The target is a DUF424 family protein.

Target sequence: MTEKINMKISSINGEVLLAAADSSIVGKVIREGKLHLDIRADFYGDIRVNDDTFVSSLEICTIANLVGKHVVEKAIEEGYIDPDNVLSIDNIPHAQFTRMLES

Starting nanobody (VHH), numbered sequentially along the chain: EVQLVESGGGLVQAGGSLRLFCAASGFTSSKGPMAWLRQAPGKRREWVALIYPQGRTQYADSVKDRFTISRDNAKNTVSLQMNSLKPEDTAIYFCARGLNRRALLWGQGTQVTVSS

Nothing was measured in an assay; all structures and effects on binding are a model's predictions.

## Candidate 1: P33V

P33V replaced a CDR1 proline that rested against S56, E59 and I60 on a target helix. The calculation disfavored it, and the starting design remained the current lead. Valine kept the packing on S56 and I60 and made a backbone hydrogen bond to E59, while binder W47 lost contact with target V16. Proline's rigid ring may help shape this loop.

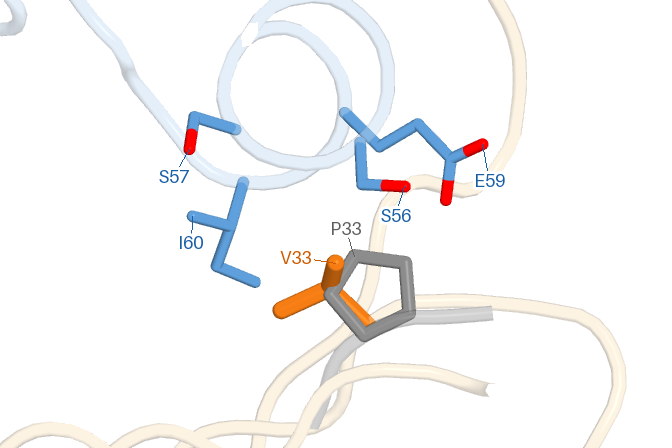
P33V beside target S56, E59 and I60, with the old side chain gray, the new one orange and target residues blue. Each close-up shows one of several predicted models, with close polar atoms joined by dashes; the text counts only contacts that most of the models share.

## Candidate 2: P53E and N100E

P53E changed a CDR2 proline that grazed target S56, and N100E a CDR3 asparagine whose backbone bonded to target R99. The predicted loss was large, and the pair was dropped. The model could not place the binder confidently. Added negative charge may be unwelcome near target E59 and E102, though neither substitution was isolated.

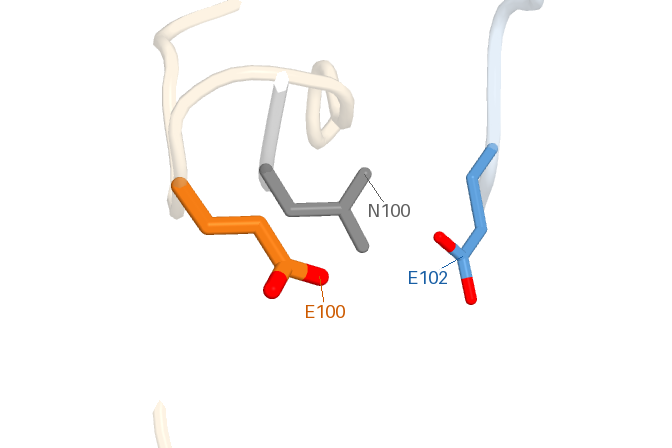
N100E with target E102.

## Candidate 3: G98L and L104R

In CDR3, G98L replaced a glycine lightly touching target E59 and I60, while L104R replaced a leucine packed against target I60, T62 and R99. By the model, this candidate was far less likely to bind, and it was set aside. No reliable pose emerged. Extra bulk at 98, a charge beside the nonpolar I60, or both could be responsible.

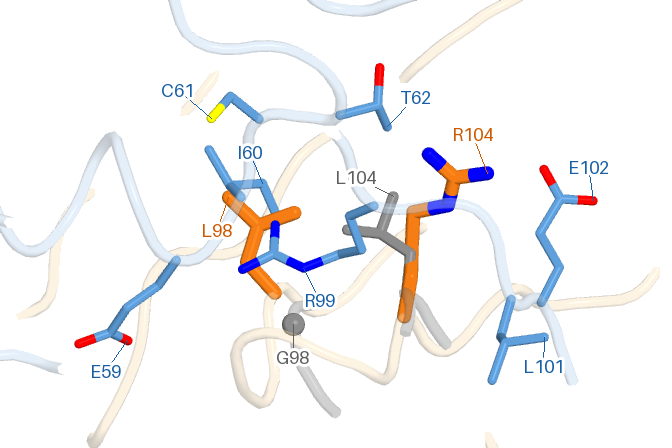
G98L and L104R overlaid on the earlier design's pose, near target E59, I60, T62 and R99.

## Candidate 4: G98S

G98S gave a small polar side chain to the same glycine, at the edge of target E59 and I60. Predicted binding improved, making this the current lead. Serine packed against E59 and hydrogen-bonded to target R99, and binder A103 and W106 gained backbone hydrogen bonds with target R99 and E102, respectively. A hydroxyl probably suits this charged spot because it adds a bond with little bulk.

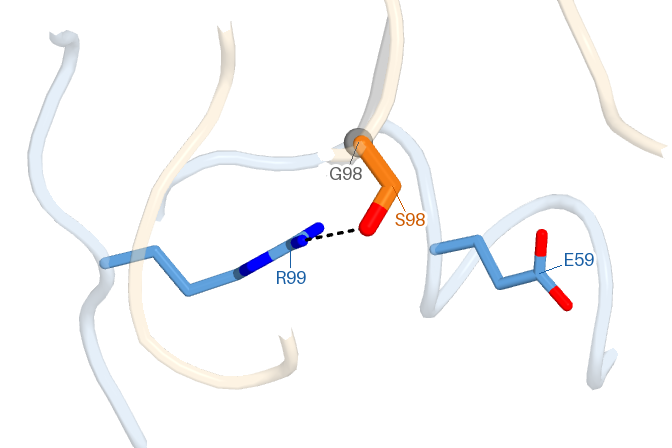
G98S with target E59 and R99.

## Candidate 5: R101M

R101M replaced a CDR3 arginine that lay against target E78, G79 and Y80 and hydrogen-bonded to the E78 backbone. The result was a predicted loss, so arginine stayed. Methionine still touched G79 and Y80 and kept the backbone bond to target R99, but no longer engaged E78. This suggests that the position needs a hydrogen-bond donor or a positive charge.

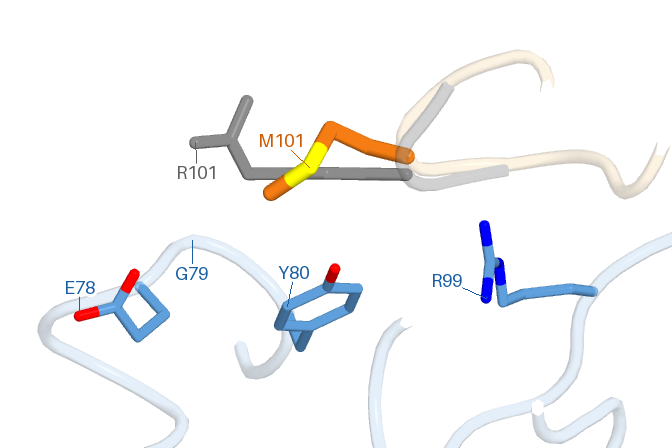
R101M among target E78, G79, Y80 and R99.

## Candidate 6: P33A and Y52I

P33A changed the proline over target S56, E59 and I60, and Y52I a CDR2 tyrosine that touched target T53 and S56 and hydrogen-bonded to S57. The pair was disfavored by the calculation and not kept. Alanine made much the same contacts as valine had, and isoleucine held T53 and S56 without the S57 bond. Losing either ring could have loosened the fit on the helix.

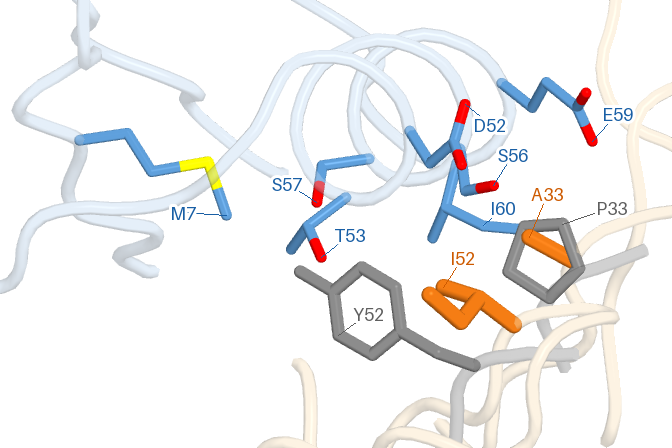
P33A and Y52I along target T53, S56, S57, E59 and I60.

## Candidate 7: L104G

L104G removed a CDR3 side chain nestled among target I60, T62, R99 and L101, where the binder's backbone paired with that of target M100 and E102. Predicted binding fell sharply, and leucine was retained. The model found no convincing placement. Glycine presumably gave up nonpolar packing and made the paired backbone more flexible.

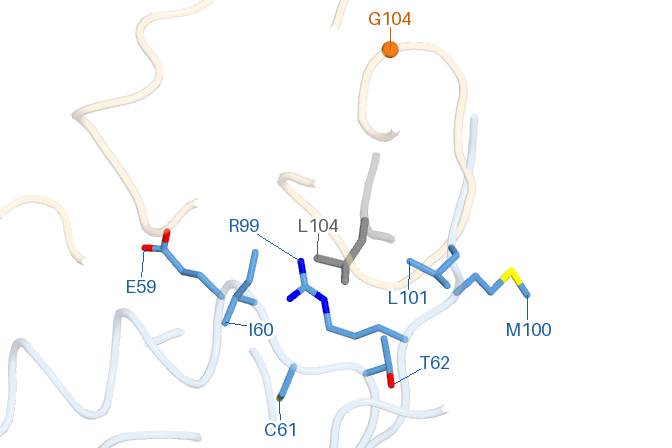
L104G overlaid on the earlier design's pose, near target I60, T62, R99 and L101.

## Candidate 8: P53R and R102K

P53R replaced the CDR2 proline that skimmed target S56, and R102K a CDR3 arginine bonded backbone to backbone with target M100. The calculation favored the pair, which joined G98S in the current lead. Binder R53 formed a salt bridge with target E59 and a backbone hydrogen bond to S56, while K102 kept the M100 bond. Binder L50 gained packing on target I9, although Y52 lost its bond to target S57. Pairing with the acidic helix is a plausible cause, but neither substitution was tried alone.

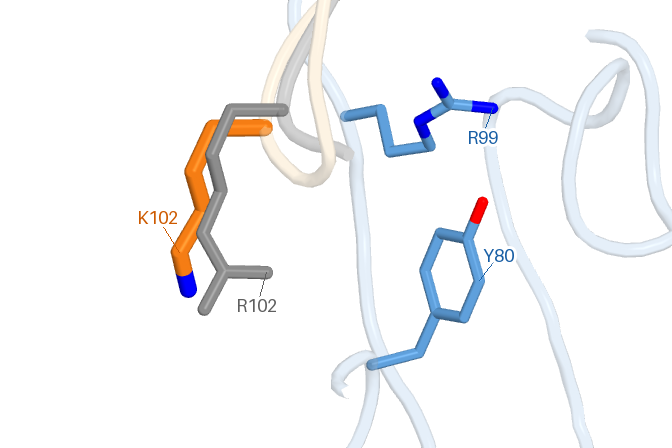
R102K with target Y80 and R99.

## Candidate 9: S29A and L99Q

S29A changed a CDR1 serine with no lasting target contact, and L99Q a CDR3 leucine that brushed target R99 and E102. A large predicted loss ruled the pair out. Alanine stayed clear of the target, and glutamine only grazed E102. Binder R45, R53 and L105 lost contacts with target G14, S56 and S103, respectively, so the effect may have been indirect.

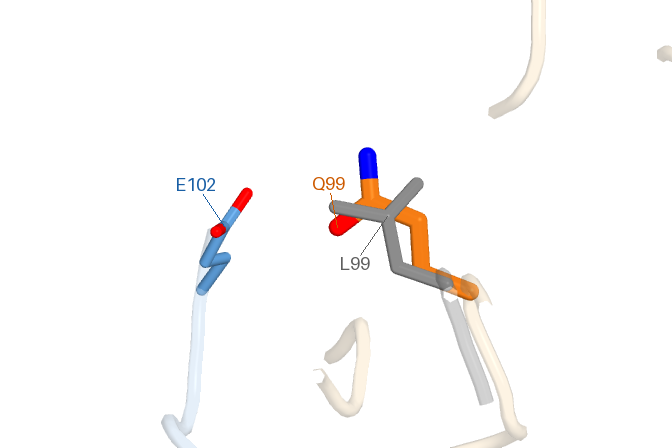
L99Q with target E102.

## Candidate 10: G32Y and P33V

In CDR1, G32Y replaced a glycine without a steady target partner, and P33V the proline on target S56 and E59. The calculation strongly disfavored this candidate, and the current lead stood. Tyrosine found no stable contact, while valine lay against target S56 and I60. Changing adjacent glycine and proline residues may have distorted the loop.

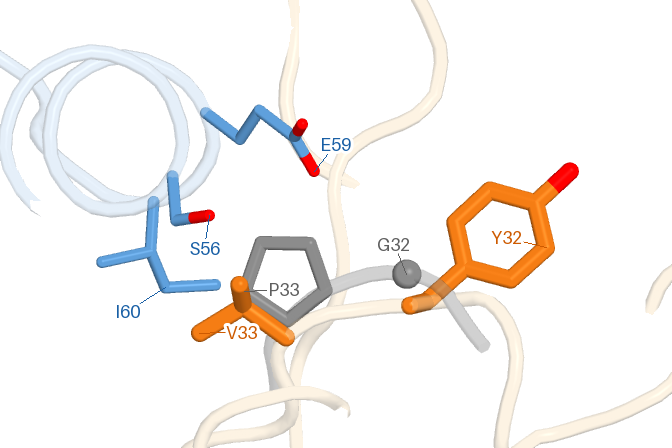
G32Y and P33V with target S56, E59 and I60.

## Candidate 11: P33H and Y52T

P33H changed the same proline, and Y52T shortened the tyrosine spanning target M7, T53, S56 and S57. The model rated binding much less likely, and neither was kept. With no dependable pose, the reason is uncertain, but histidine may fit the helix poorly and threonine offers much less surface than an aromatic ring.

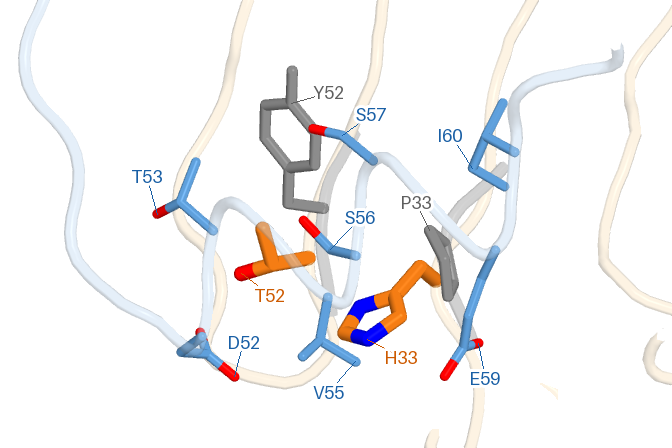
P33H and Y52T near target T53, S56, S57, E59 and I60.

## Candidate 12: L99Q

L99Q was now made alone, at the leucine in glancing contact with target R99 and E102. Predicted binding was reduced, so leucine stayed. Glutamine touched the same residues just as lightly, and the contacts do not explain the result. The loss was smaller than in candidate 9, suggesting that S29A had added to the cost there.

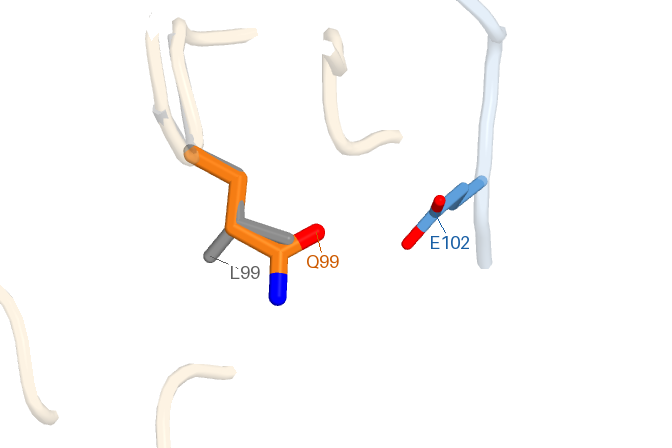
The single substitution L99Q beside target E102.

## Candidate 13: R101K and A103S

In CDR3, R101K replaced the arginine that bonded to the target E78 backbone and leaned on Y80. A103S replaced an alanine packed against target M100 and E102. Together they gave a predicted gain and were carried into the current lead. Both new residues kept the old contacts, including backbone bonds to target R99, so no new interaction accounts for the gain. Lysine, unlike methionine, preserved the charge and the E78 bond, but its share of the improvement is unknown.

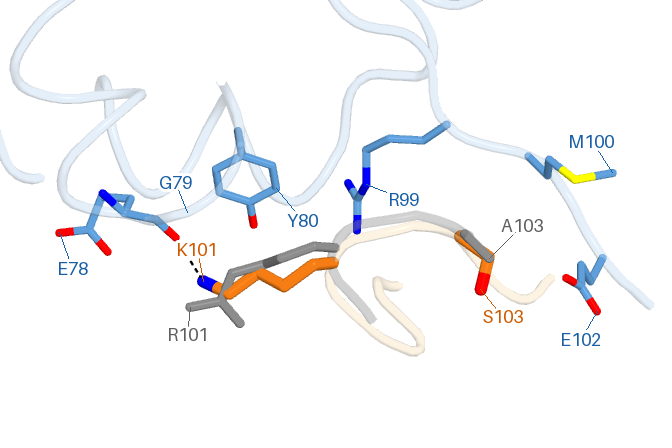
R101K and A103S with target E78, Y80, R99, M100 and E102.

## Candidate 14: P33Q

P33Q put a flexible polar residue in place of the proline on target S56 and E59. It was heavily disfavored by the calculation and discarded. Glutamine hydrogen-bonded to E59 and touched S56 and I60, but binder Y52, R53 and Q54 lost contacts with target M7, S56 and D52, respectively. Proline may therefore help seat CDR2 as well as its own loop.

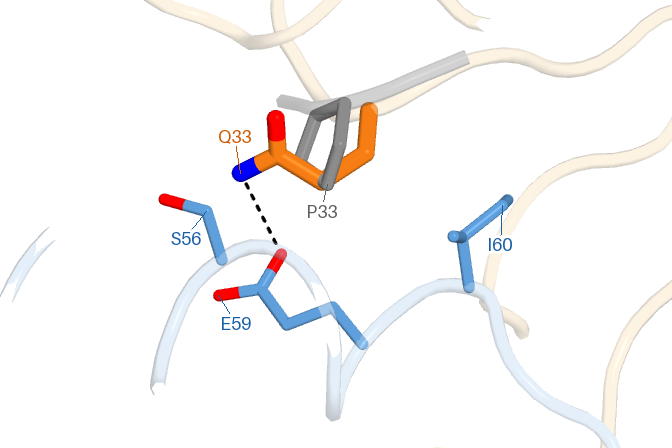
P33Q with target S56, E59 and I60.

## Candidate 15: A96N and L104Y

A96N enlarged a CDR3 alanine that just reached target I60 and L101, and L104Y enlarged the leucine against target I60 and R99. Predicted binding was greatly reduced, leaving the current lead in place. The complex could not be modelled with confidence. Either larger, more polar side chain might have crowded the area around I60.

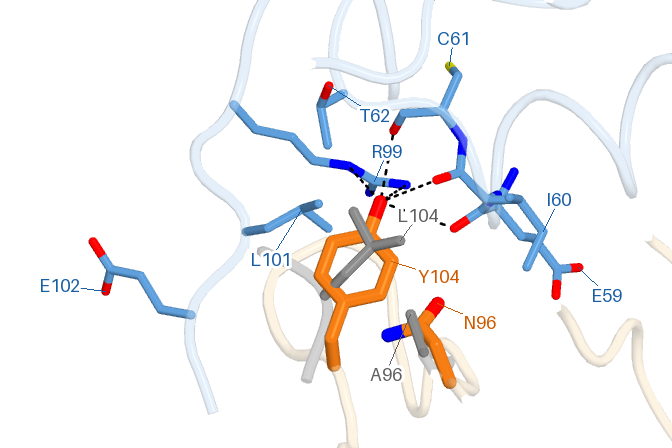
A96N and L104Y near target I60, T62, R99 and L101.

## Candidate 16: Q54K and R56E

In CDR2, Q54K replaced a glutamine resting on target D52, and R56E reversed the charge of an arginine salt-bridged to target E3. This candidate was less likely to bind, by the model, and was not adopted. Lysine formed a salt bridge with D52, while glutamate traded the E3 bridge for a hydrogen bond to target T53. An acid near this acidic surface may have outweighed the new pairing, though the two effects were not separated.

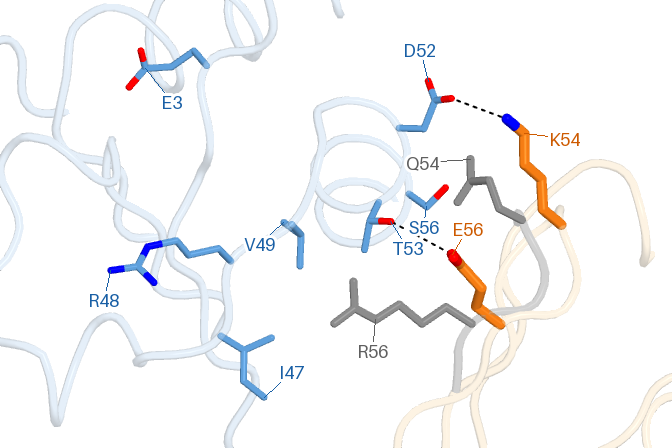
Q54K and R56E with target E3, D52 and T53.

## Candidate 17: L104Q

L104Q put an amide of similar size in place of the leucine that touched target I60 and R99 and paired with the M100 and E102 backbone. The predicted loss was large, and leucine remained. Glutamine bonded to the I60 backbone and lay against target T62, R99 and L101, but the backbone pairing disappeared. Nonpolar packing here probably holds CDR3 in register with the target strand.

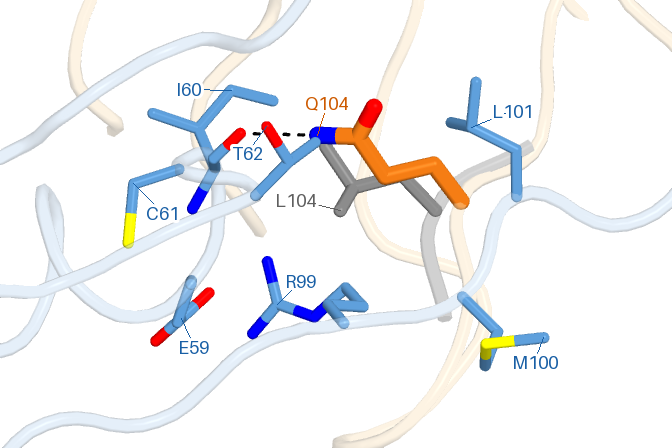
L104Q among target I60, T62, R99, M100 and L101.

## Candidate 18: K102M and L104V

K102M replaced the lysine whose backbone bonded to target M100, and L104V shortened the leucine on target I60 and R99. The calculation disfavored the pair, and the current lead was unchanged. Both positions kept their backbone bonds, and valine touched target I60, T62 and L101. The cost could reflect the lost charge or valine's shape, though it was milder than in the other candidates that changed binder L104.

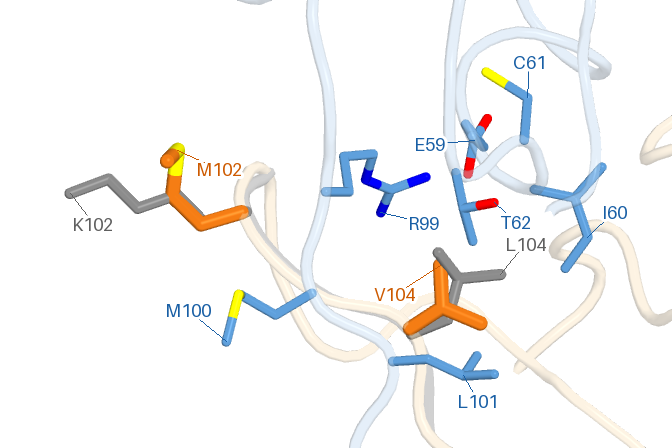
K102M and L104V with target I60, T62, R99, M100 and L101.

## Final design

Candidate 13 was the best overall, carrying P53R, G98S, R101K, R102K and A103S. Its predicted binding was far better than that of the starting design, and its interface was modelled confidently.

Final sequence: EVQLVESGGGLVQAGGSLRLFCAASGFTSSKGPMAWLRQAPGKRREWVALIYRQGRTQYADSVKDRFTISRDNAKNTVSLQMNSLKPEDTAIYFCARSLNKKSLLWGQGTQVTVSS

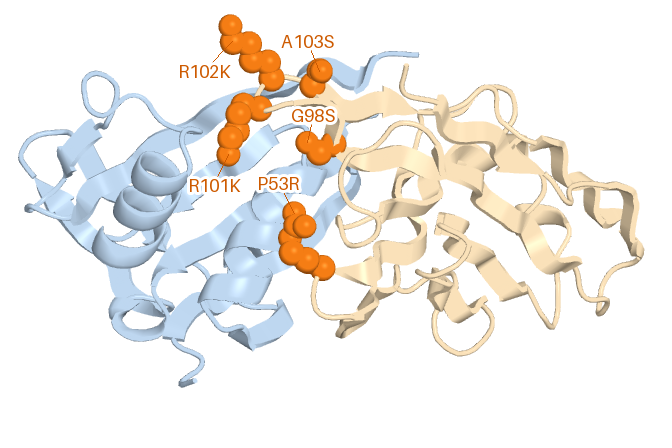
The whole final complex, with the target pale blue, the binder pale orange and side chains that differ from the start as orange spheres.

## What the predictions favor

The predictions favor a CDR3 whose backbone pairs with the target strand at M100 and E102, with leucine at binder position 104 packed against target I60. Beside it, they favor a small hydroxyl side chain at 98 to reach target R99, and a positive hydrogen-bond donor at 101 for the target E78 backbone. Binder K102 and S103 are compatible with this arrangement, but each arrived with another substitution.

Along the target helix, the preferred binder has proline at 33, tyrosine at 52 and arginine at 53 facing target E59, with another arginine at 56 reaching target E3. Of these, only the proline was examined alone. Framework R44, R45 and W47 contact the target stretch from I9 to G14, and W106 extends the strand pairing, but none was varied.

The clearest things to avoid are replacing binder P33, putting glycine or glutamine at 104, methionine at 101, or glutamine at 99. Paired substitutions also argue, less directly, against acidic residues at 53, 56 and 100 and against added bulk near target I60. In the model, a new hydrogen bond or salt bridge did not by itself ensure a gain.